The target was a bacterial DUF448 domain-containing protein, possibly a single domain of it.

Target sequence: MPNRSSKAGHIPQRTCVVCRKKSDKRKLMRFVLLDFEIVFDLNCDIKKRGYYVCDDNNCLQKLEKRVKKILRGRS

Starting nanobody, numbered sequentially along the chain: QVQLQESGGGLVQAGGSLTLSCAVSGLISIIKVTGWFRQAPGKEREFVAAISKGGLMKYYTDSVKGRFTISRDNAKNTVFLQMNSLKPEDTAVYYCAASEDMGRPGWTSEEEYPYWGQGTQVTVSS

A model of the two together, with the target as the first chain:
């Protein structure tokens, strides 16, 4: 019987801001926005809203453009 | 094919500030990440900070978070490391390095950086 990931060993799911796929938090890079800059926070030490991106070049190379678009839309 | 030249090193008292510069030249279009490493006497070279070509993606090693700021001026193809609140433990040769890869190993692992400068000495006296 398959074990549901949320019951036996819950691992939080987070969404990549670039590709929009939901993945195990441990497979993603956490970053915060400080003065509109993307600062990676892999130890989860910074007490700010966290955002997540896939740990691969396809998502990382698109991250700056995606964040700029999000920030422009909010202003 | 890519050349890196550091400058701005020197002697500074603890608590002081210093700005390092890294001029990047040659085939710069292939570079995705530029970073700083440092090597203290008797220690292995360690990652300090890195910045994406676009200038918005940054990563810092824990010991320098809040004290060091990496930035870049793309018009001059120059990357800066502003070092504030310097400690004797920051004494090292600082190296600028550049990578063609944006993945996590390409940011913090020196083996993923094919291009290196000659280094600039930073000495922090107590």

All structures and binding effects described here were computed, not measured.

The first candidate paired K58M in CDR2 with M102H in CDR3. K58 formed a salt bridge with target E37 and backbone hydrogen bonds with target I38 and F40, while M102 lay against target L60 and Q61, its backbone bonded to target N57. With both swaps, the binder ranked below the starting design in predicted binding. It had no reliable pose. Losing the charge pair with E37 may have hurt, but the two effects could not be separated.

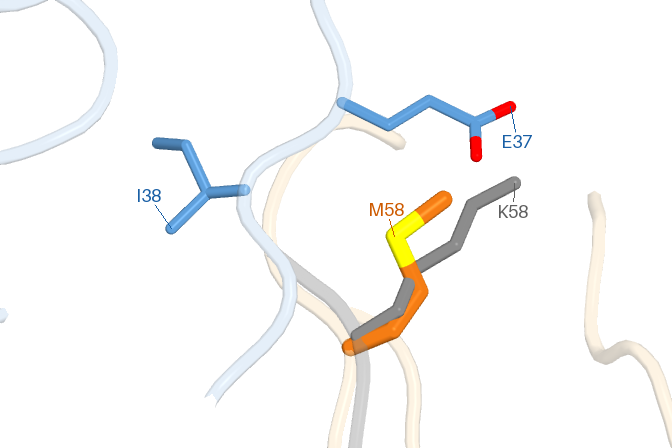
K58M near target E37 and I38, with the old side chain gray, the new one orange and target residues blue. Only one of the repeated predictions is pictured each time, with dashes for its possible hydrogen bonds; only those that persist from model to model count as bonds in the text.

G55K replaced a CDR2 glycine whose backbone hydrogen-bonded to target E64. This candidate was predicted to bind more loosely than the working design, still the starting sequence. Its placement was uncertain, so there was no evidence that the lysine reached the nearby acid.

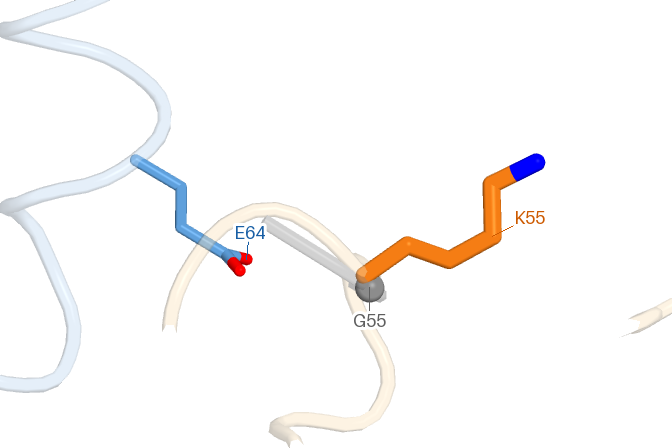
G55K beside target E64.

G55Y put an aromatic ring on the same E64-bonded glycine. The complex was expected to form less readily than with the working design. No dependable pose emerged. Glycine permits backbone angles that other residues resist, which may have mattered in this version of the loop.

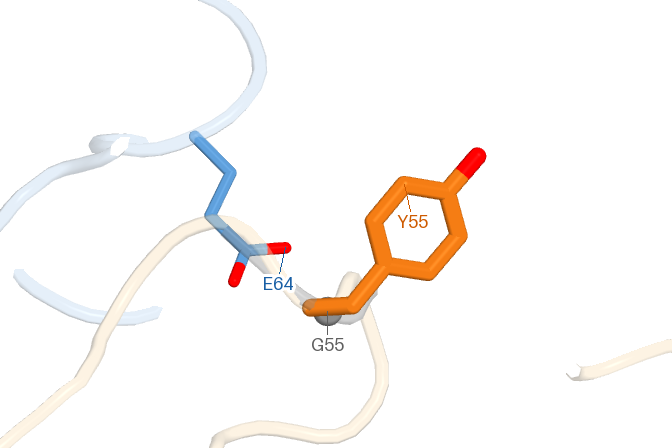
G55Y beside target E64.

M57Y changed a CDR2 methionine that nestled among target I38, F40, L63 and E64, with a backbone bond to E64. The swap was a large predicted loss for binding, and the binder could not be placed with confidence. A rigid, hydroxyl-bearing ring probably fitted this mostly hydrophobic patch less well than flexible methionine.

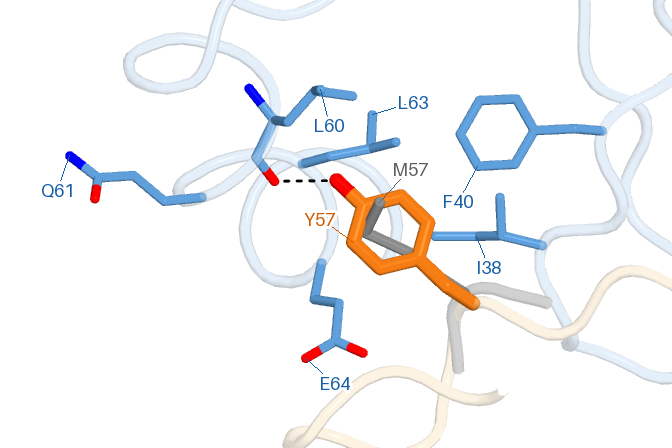
M57Y among target I38, F40, L60, Q61, L63 and E64.

D101E and M102L came together in CDR3. Both old residues hydrogen-bonded to target N57, and M102 also rested on target L60 and Q61. Predicted binding stayed about level, and the swaps were not kept. L102 preserved the packing, but E101 only grazed N57 and both hydrogen bonds were gone, suggesting that they contributed little.

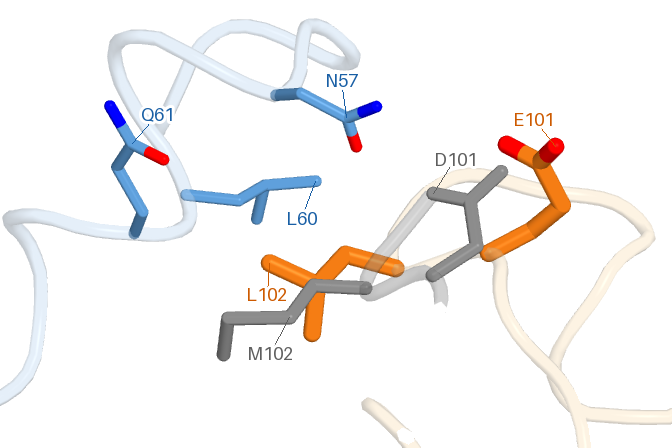
D101E and M102L near target N57, L60 and Q61.

E100K reversed the charge of a CDR3 residue with no lasting target contact. The variant was expected to bind about as well as the working design, and was not adopted. K100 also stayed clear of the target. Binder R104 gained a backbone hydrogen bond to target D55, without evident benefit.

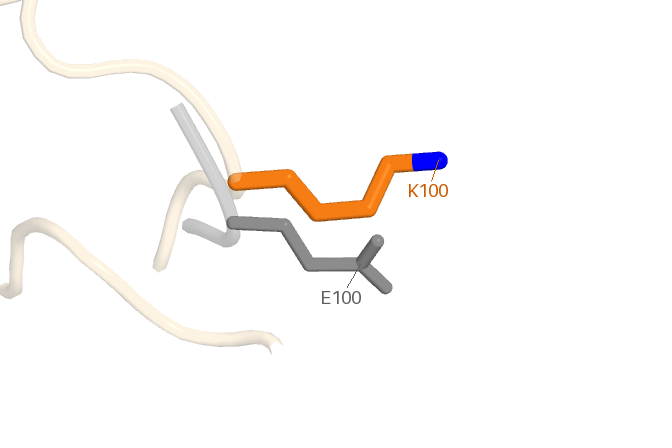
E100K, with no target residue close enough to draw.

K58W replaced the lysine that paired with target E37 and bonded through its backbone to target I38 and F40. With it, the binder ranked far below the working design in predicted binding. No trustworthy pose was found. Tryptophan cannot form the salt bridge, and its bulk may have disturbed the backbone pairing with the target's strand.

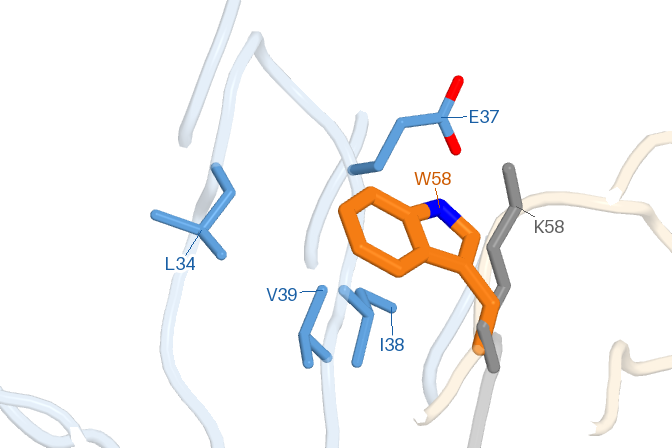
K58W near target L34, E37, I38 and V39.

L56T changed a CDR2 leucine that leaned on target E64 and K68 and made backbone bonds to target I38 and E64. This candidate was predicted to hold the target more loosely, and its pose was unresolved. Shorter, polar threonine would plausibly cover less of the aliphatic stems of those two helix residues.

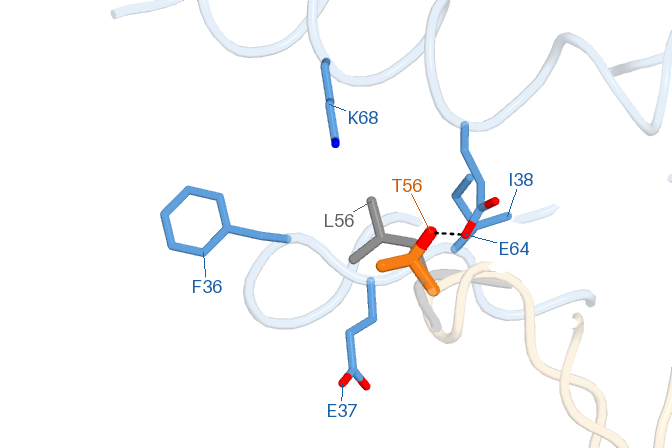
L56T near target F36, E37, I38, E64 and K68.

G55A with D101Y altered the binder residues hydrogen-bonded to target E64 and N57, respectively. The complex was expected to form less readily. Without a reliable pose, neither the added methyl in CDR2 nor the bulky ring in CDR3 could be singled out.

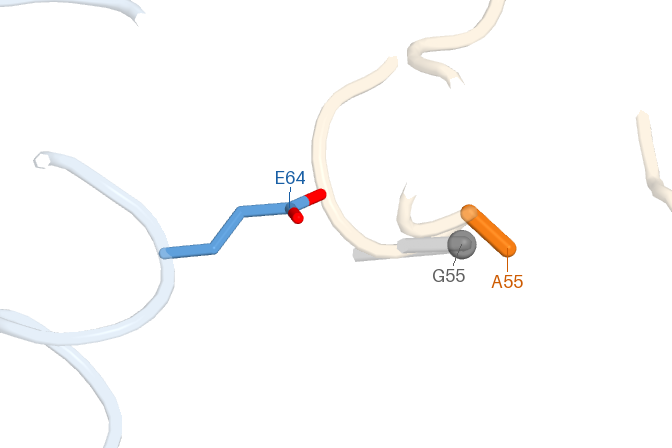
G55A beside target E64.

The next candidate combined G55R, M102H and R104L. G55 bonded to target E64, M102 met target N57, L60 and Q61, and R104 lay on target M29 while forming a salt bridge with target D55. The set was a predicted loss for binding and gave no settled pose. Leucine removed a charge pair, though either other swap could have been responsible.

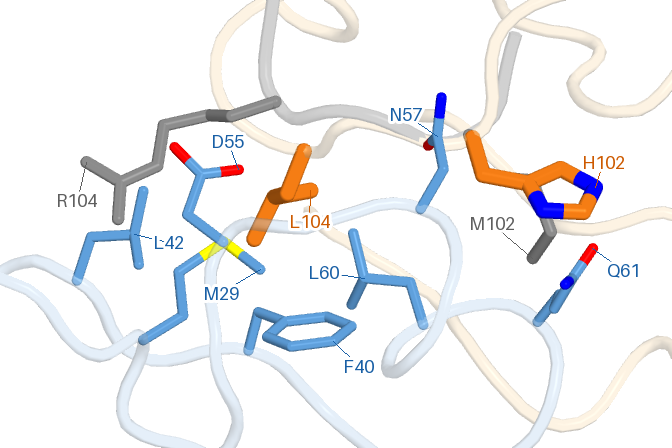
R104L and M102H near target M29, F40, L42, D55, N57, L60 and Q61.

G54R and L56A changed a CDR2 glycine that only brushed target E64 and the leucine that covered target E64 and K68. Predicted binding dropped, and the pose was uncertain. As with L56T, a smaller side chain may have given up useful packing, although G54R confounded the comparison.

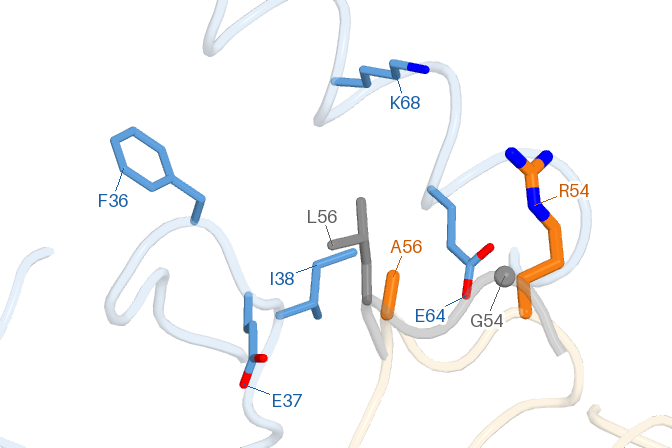
L56A and G54R near target F36, E37, I38, E64 and K68.

M102L was then tried alone, at the methionine touching target N57, L60 and Q61. The variant was expected to bind about as well as the working design, which stayed unchanged. Leucine retained both the packing and the backbone bond to N57, so either aliphatic side chain seemed to suit this helix surface.

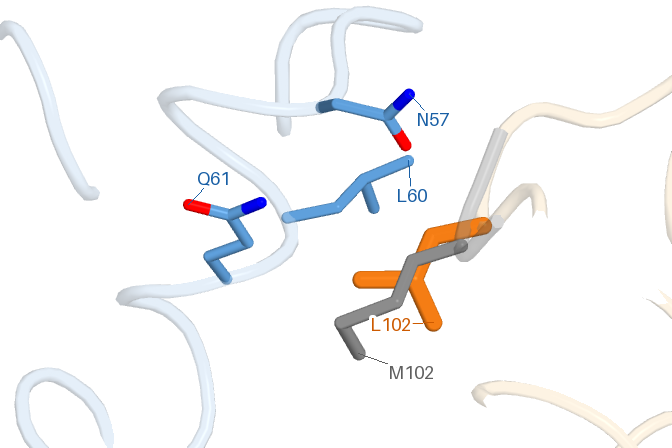
M102L beside target N57, L60 and Q61.

K58R and Y59W enlarged two CDR2 neighbors, the lysine paired with target E37 and the tyrosine resting on target F40 and L42. With these swaps, the binder ranked below the working design in predicted binding. It lacked a credible pose. Positive charge and aromatic character were both preserved, so shape may have been the problem at either site.

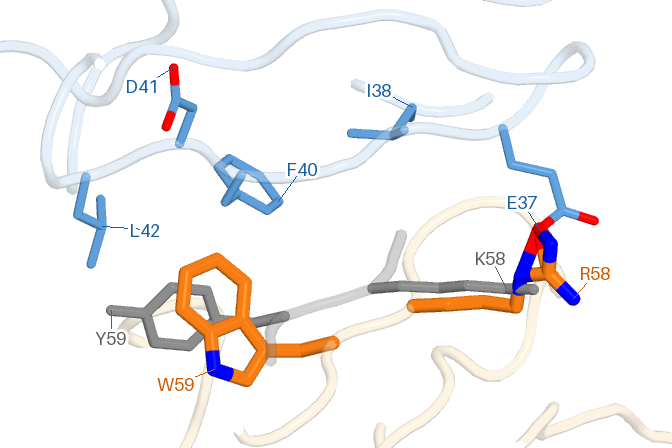
K58R and Y59W near target E37, I38, F40, D41 and L42.

Y59F removed the hydroxyl from the ring on target F40 and L42, while D101T replaced the aspartate bonded to target N57. This candidate was predicted to bind much like the working design and was not carried forward. F59 kept the same packing, and T101 scarcely reached N57. The hydroxyl and the aspartate's hydrogen bond both appeared dispensable.

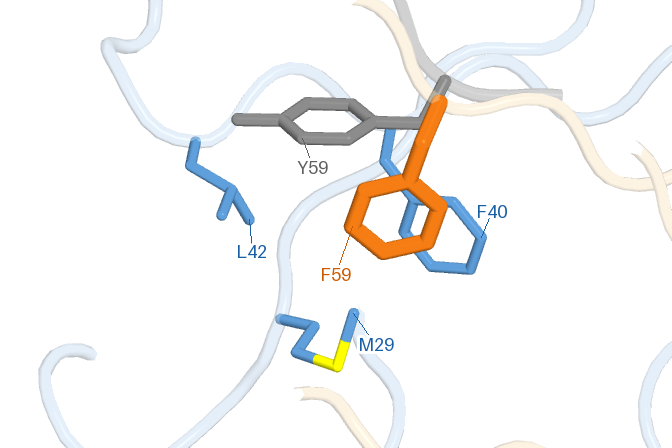
Y59F near target M29, F40 and L42.

Y113R changed a CDR3 tyrosine that had no persistent contact with the target. The complex was expected to form far more readily, and this became the working design. R113 made no steady contact either. However, binder K65 gained a salt bridge with target D45, and binder R104 gained hydrogen bonds to the backbone of target L28 and, through its own backbone, to target D55. The effect was presumably indirect, perhaps through loop shape or overall charge.

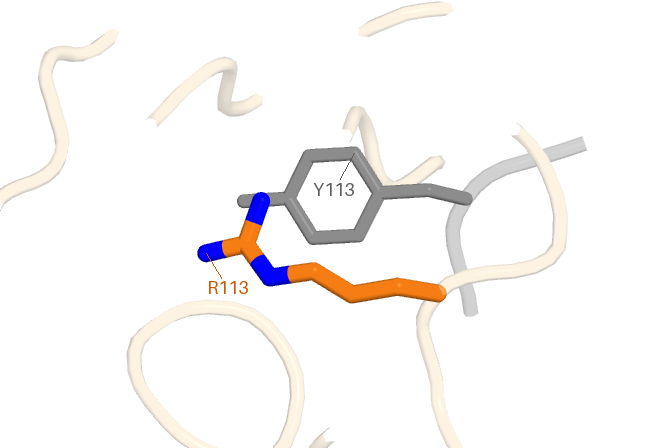
Y113R, with no target residue close enough to draw.

G103A and P105K followed in CDR3. G103 now only skimmed target M29, D55, N57 and L60, and P105 had no stable contact. The pair was a predicted gain for binding, and both swaps joined Y113R in the working design. A103 settled against target D55, while K105 stayed off the target. Binder R104 took up packing on target M29 as binder W107 lost it, and binder M57 lost its backbone bond to target E64. The loop may have seated better, but neither swap was tested alone.

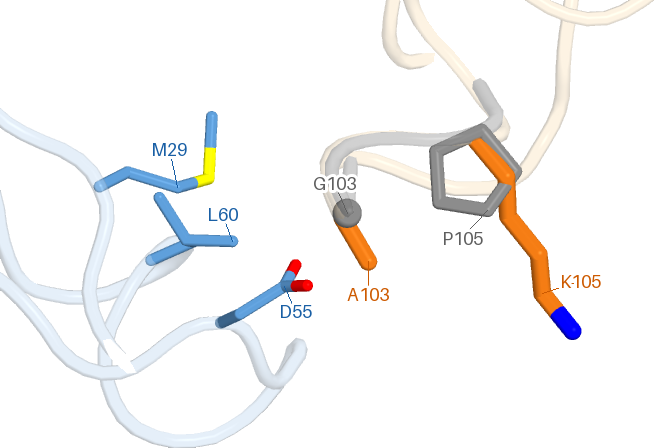
G103A and P105K, with target M29, D55 and L60.

G55K, A103R and P114A were applied together. G55 by now barely reached target E64, A103 rested on target D55, and CDR3 residue P114 had no regular contact. Predicted binding rose, and all three were kept. R103 spread across target D55, D56 and N57, whereas K55 only brushed E64 and A114 stayed out of contact. Arginine plausibly suited that acidic patch, though no salt bridge appeared and its share of the gain was unknown. G55K, unfavorable alone earlier, was either tolerated here or outweighed.

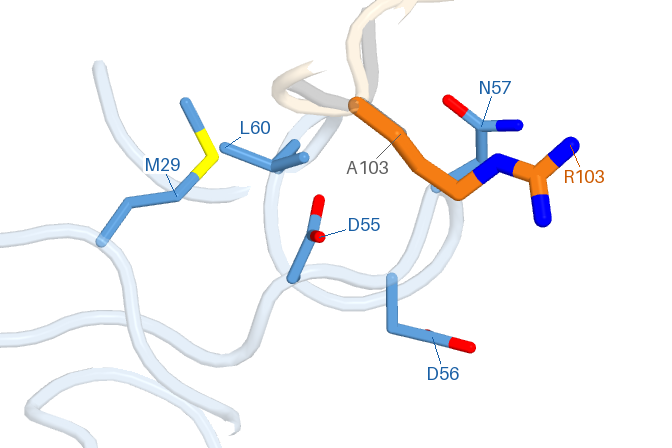
A103R near target M29, D55, D56, N57 and L60.

S52G removed a CDR2 serine hydrogen-bonded to target E64. It came with R104M, at the arginine that bonded to target L28 and D55 and lay on target M29 and L42. The variant was expected to bind less tightly than the working design. G52 lost contact, and binder R103 slipped off target N57. M104 kept the packing and the D55 bond and added target F40, but lost the bond to L28. Extra hydrophobic contact apparently did not make up for the lost polar ones.

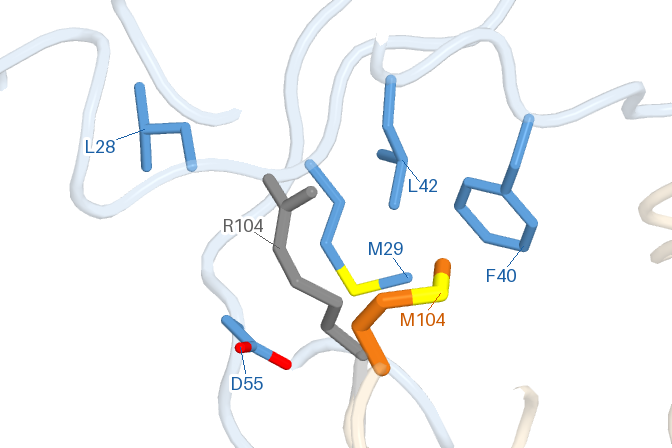
R104M among target L28, M29, F40, L42 and D55.

K55N, M57L and R104V changed the lysine grazing target E64, the methionine on target I38, F40, L63 and E64, and the arginine spanning target L28, M29, L42 and D55. With them, the binder ranked far below the working design in predicted binding. N55 still only grazed E64. L57 regained a backbone bond to E64 but packed against only F40 and L63, and V104 had no steady contact. Binder Y59 picked up target M29, while binder R103 left target N57 and binder W107 left target F40. The shorter reach at 57 and 104 was a likely cause, though neither was isolated.

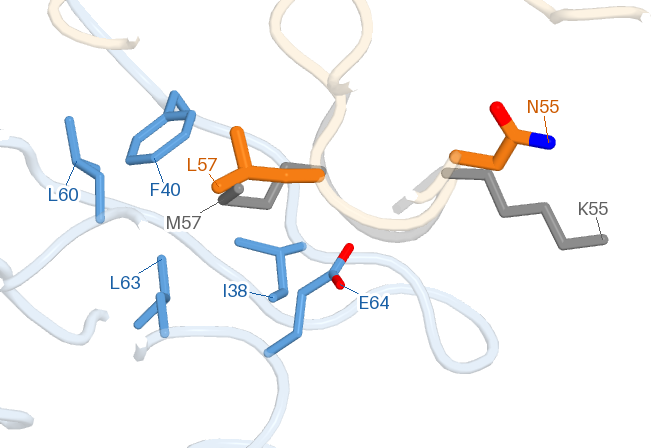
M57L and K55N near target I38, F40, L60, L63 and E64.

The best design overall carried G55K, G103R, P105K, Y113R and P114A. It was predicted to bind far better than the start, with a confidently modelled interface.

Final sequence: QVQLQESGGGLVQAGGSLTLSCAVSGLISIIKVTGWFRQAPGKEREFVAAISKGKLMKYYTDSVKGRFTISRDNAKNTVFLQMNSLKPEDTAVYYCAASEDMRRKGWTSEEERAYWGQGTQVTVSS

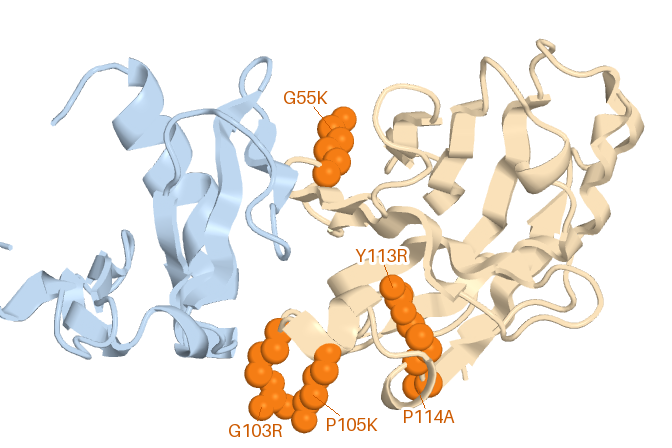
The final complex, with the target pale blue, the binder pale orange and side chains that differ from the start as orange spheres.

The predictions favored keeping the binder's CDR2 backbone paired with target I38 and F40. Around that pairing, they favored leucine at binder 56 against target E64 and K68, flexible methionine at 57 in the hydrophobic patch, lysine at 58 for target E37, and tyrosine or phenylalanine at 59 on target F40 and L42. S52 supplied a further hydrogen bond to target E64.

In CDR3, they favored methionine or leucine at 102 on target L60 and Q61, and long, basic side chains at 103 and 104, near target D55 and the L28 backbone. Position 101 accepted glutamate or threonine. The largest predicted gain from a single swap came from arginine at 113, outside the contact surface, and every retained set added positive charge, though E100K showed that charge alone was not enough. The changes to avoid were large aromatics at 57 or 58 and a small residue at 56, and, less certainly, replacing R104 or altering G55 in the starting background.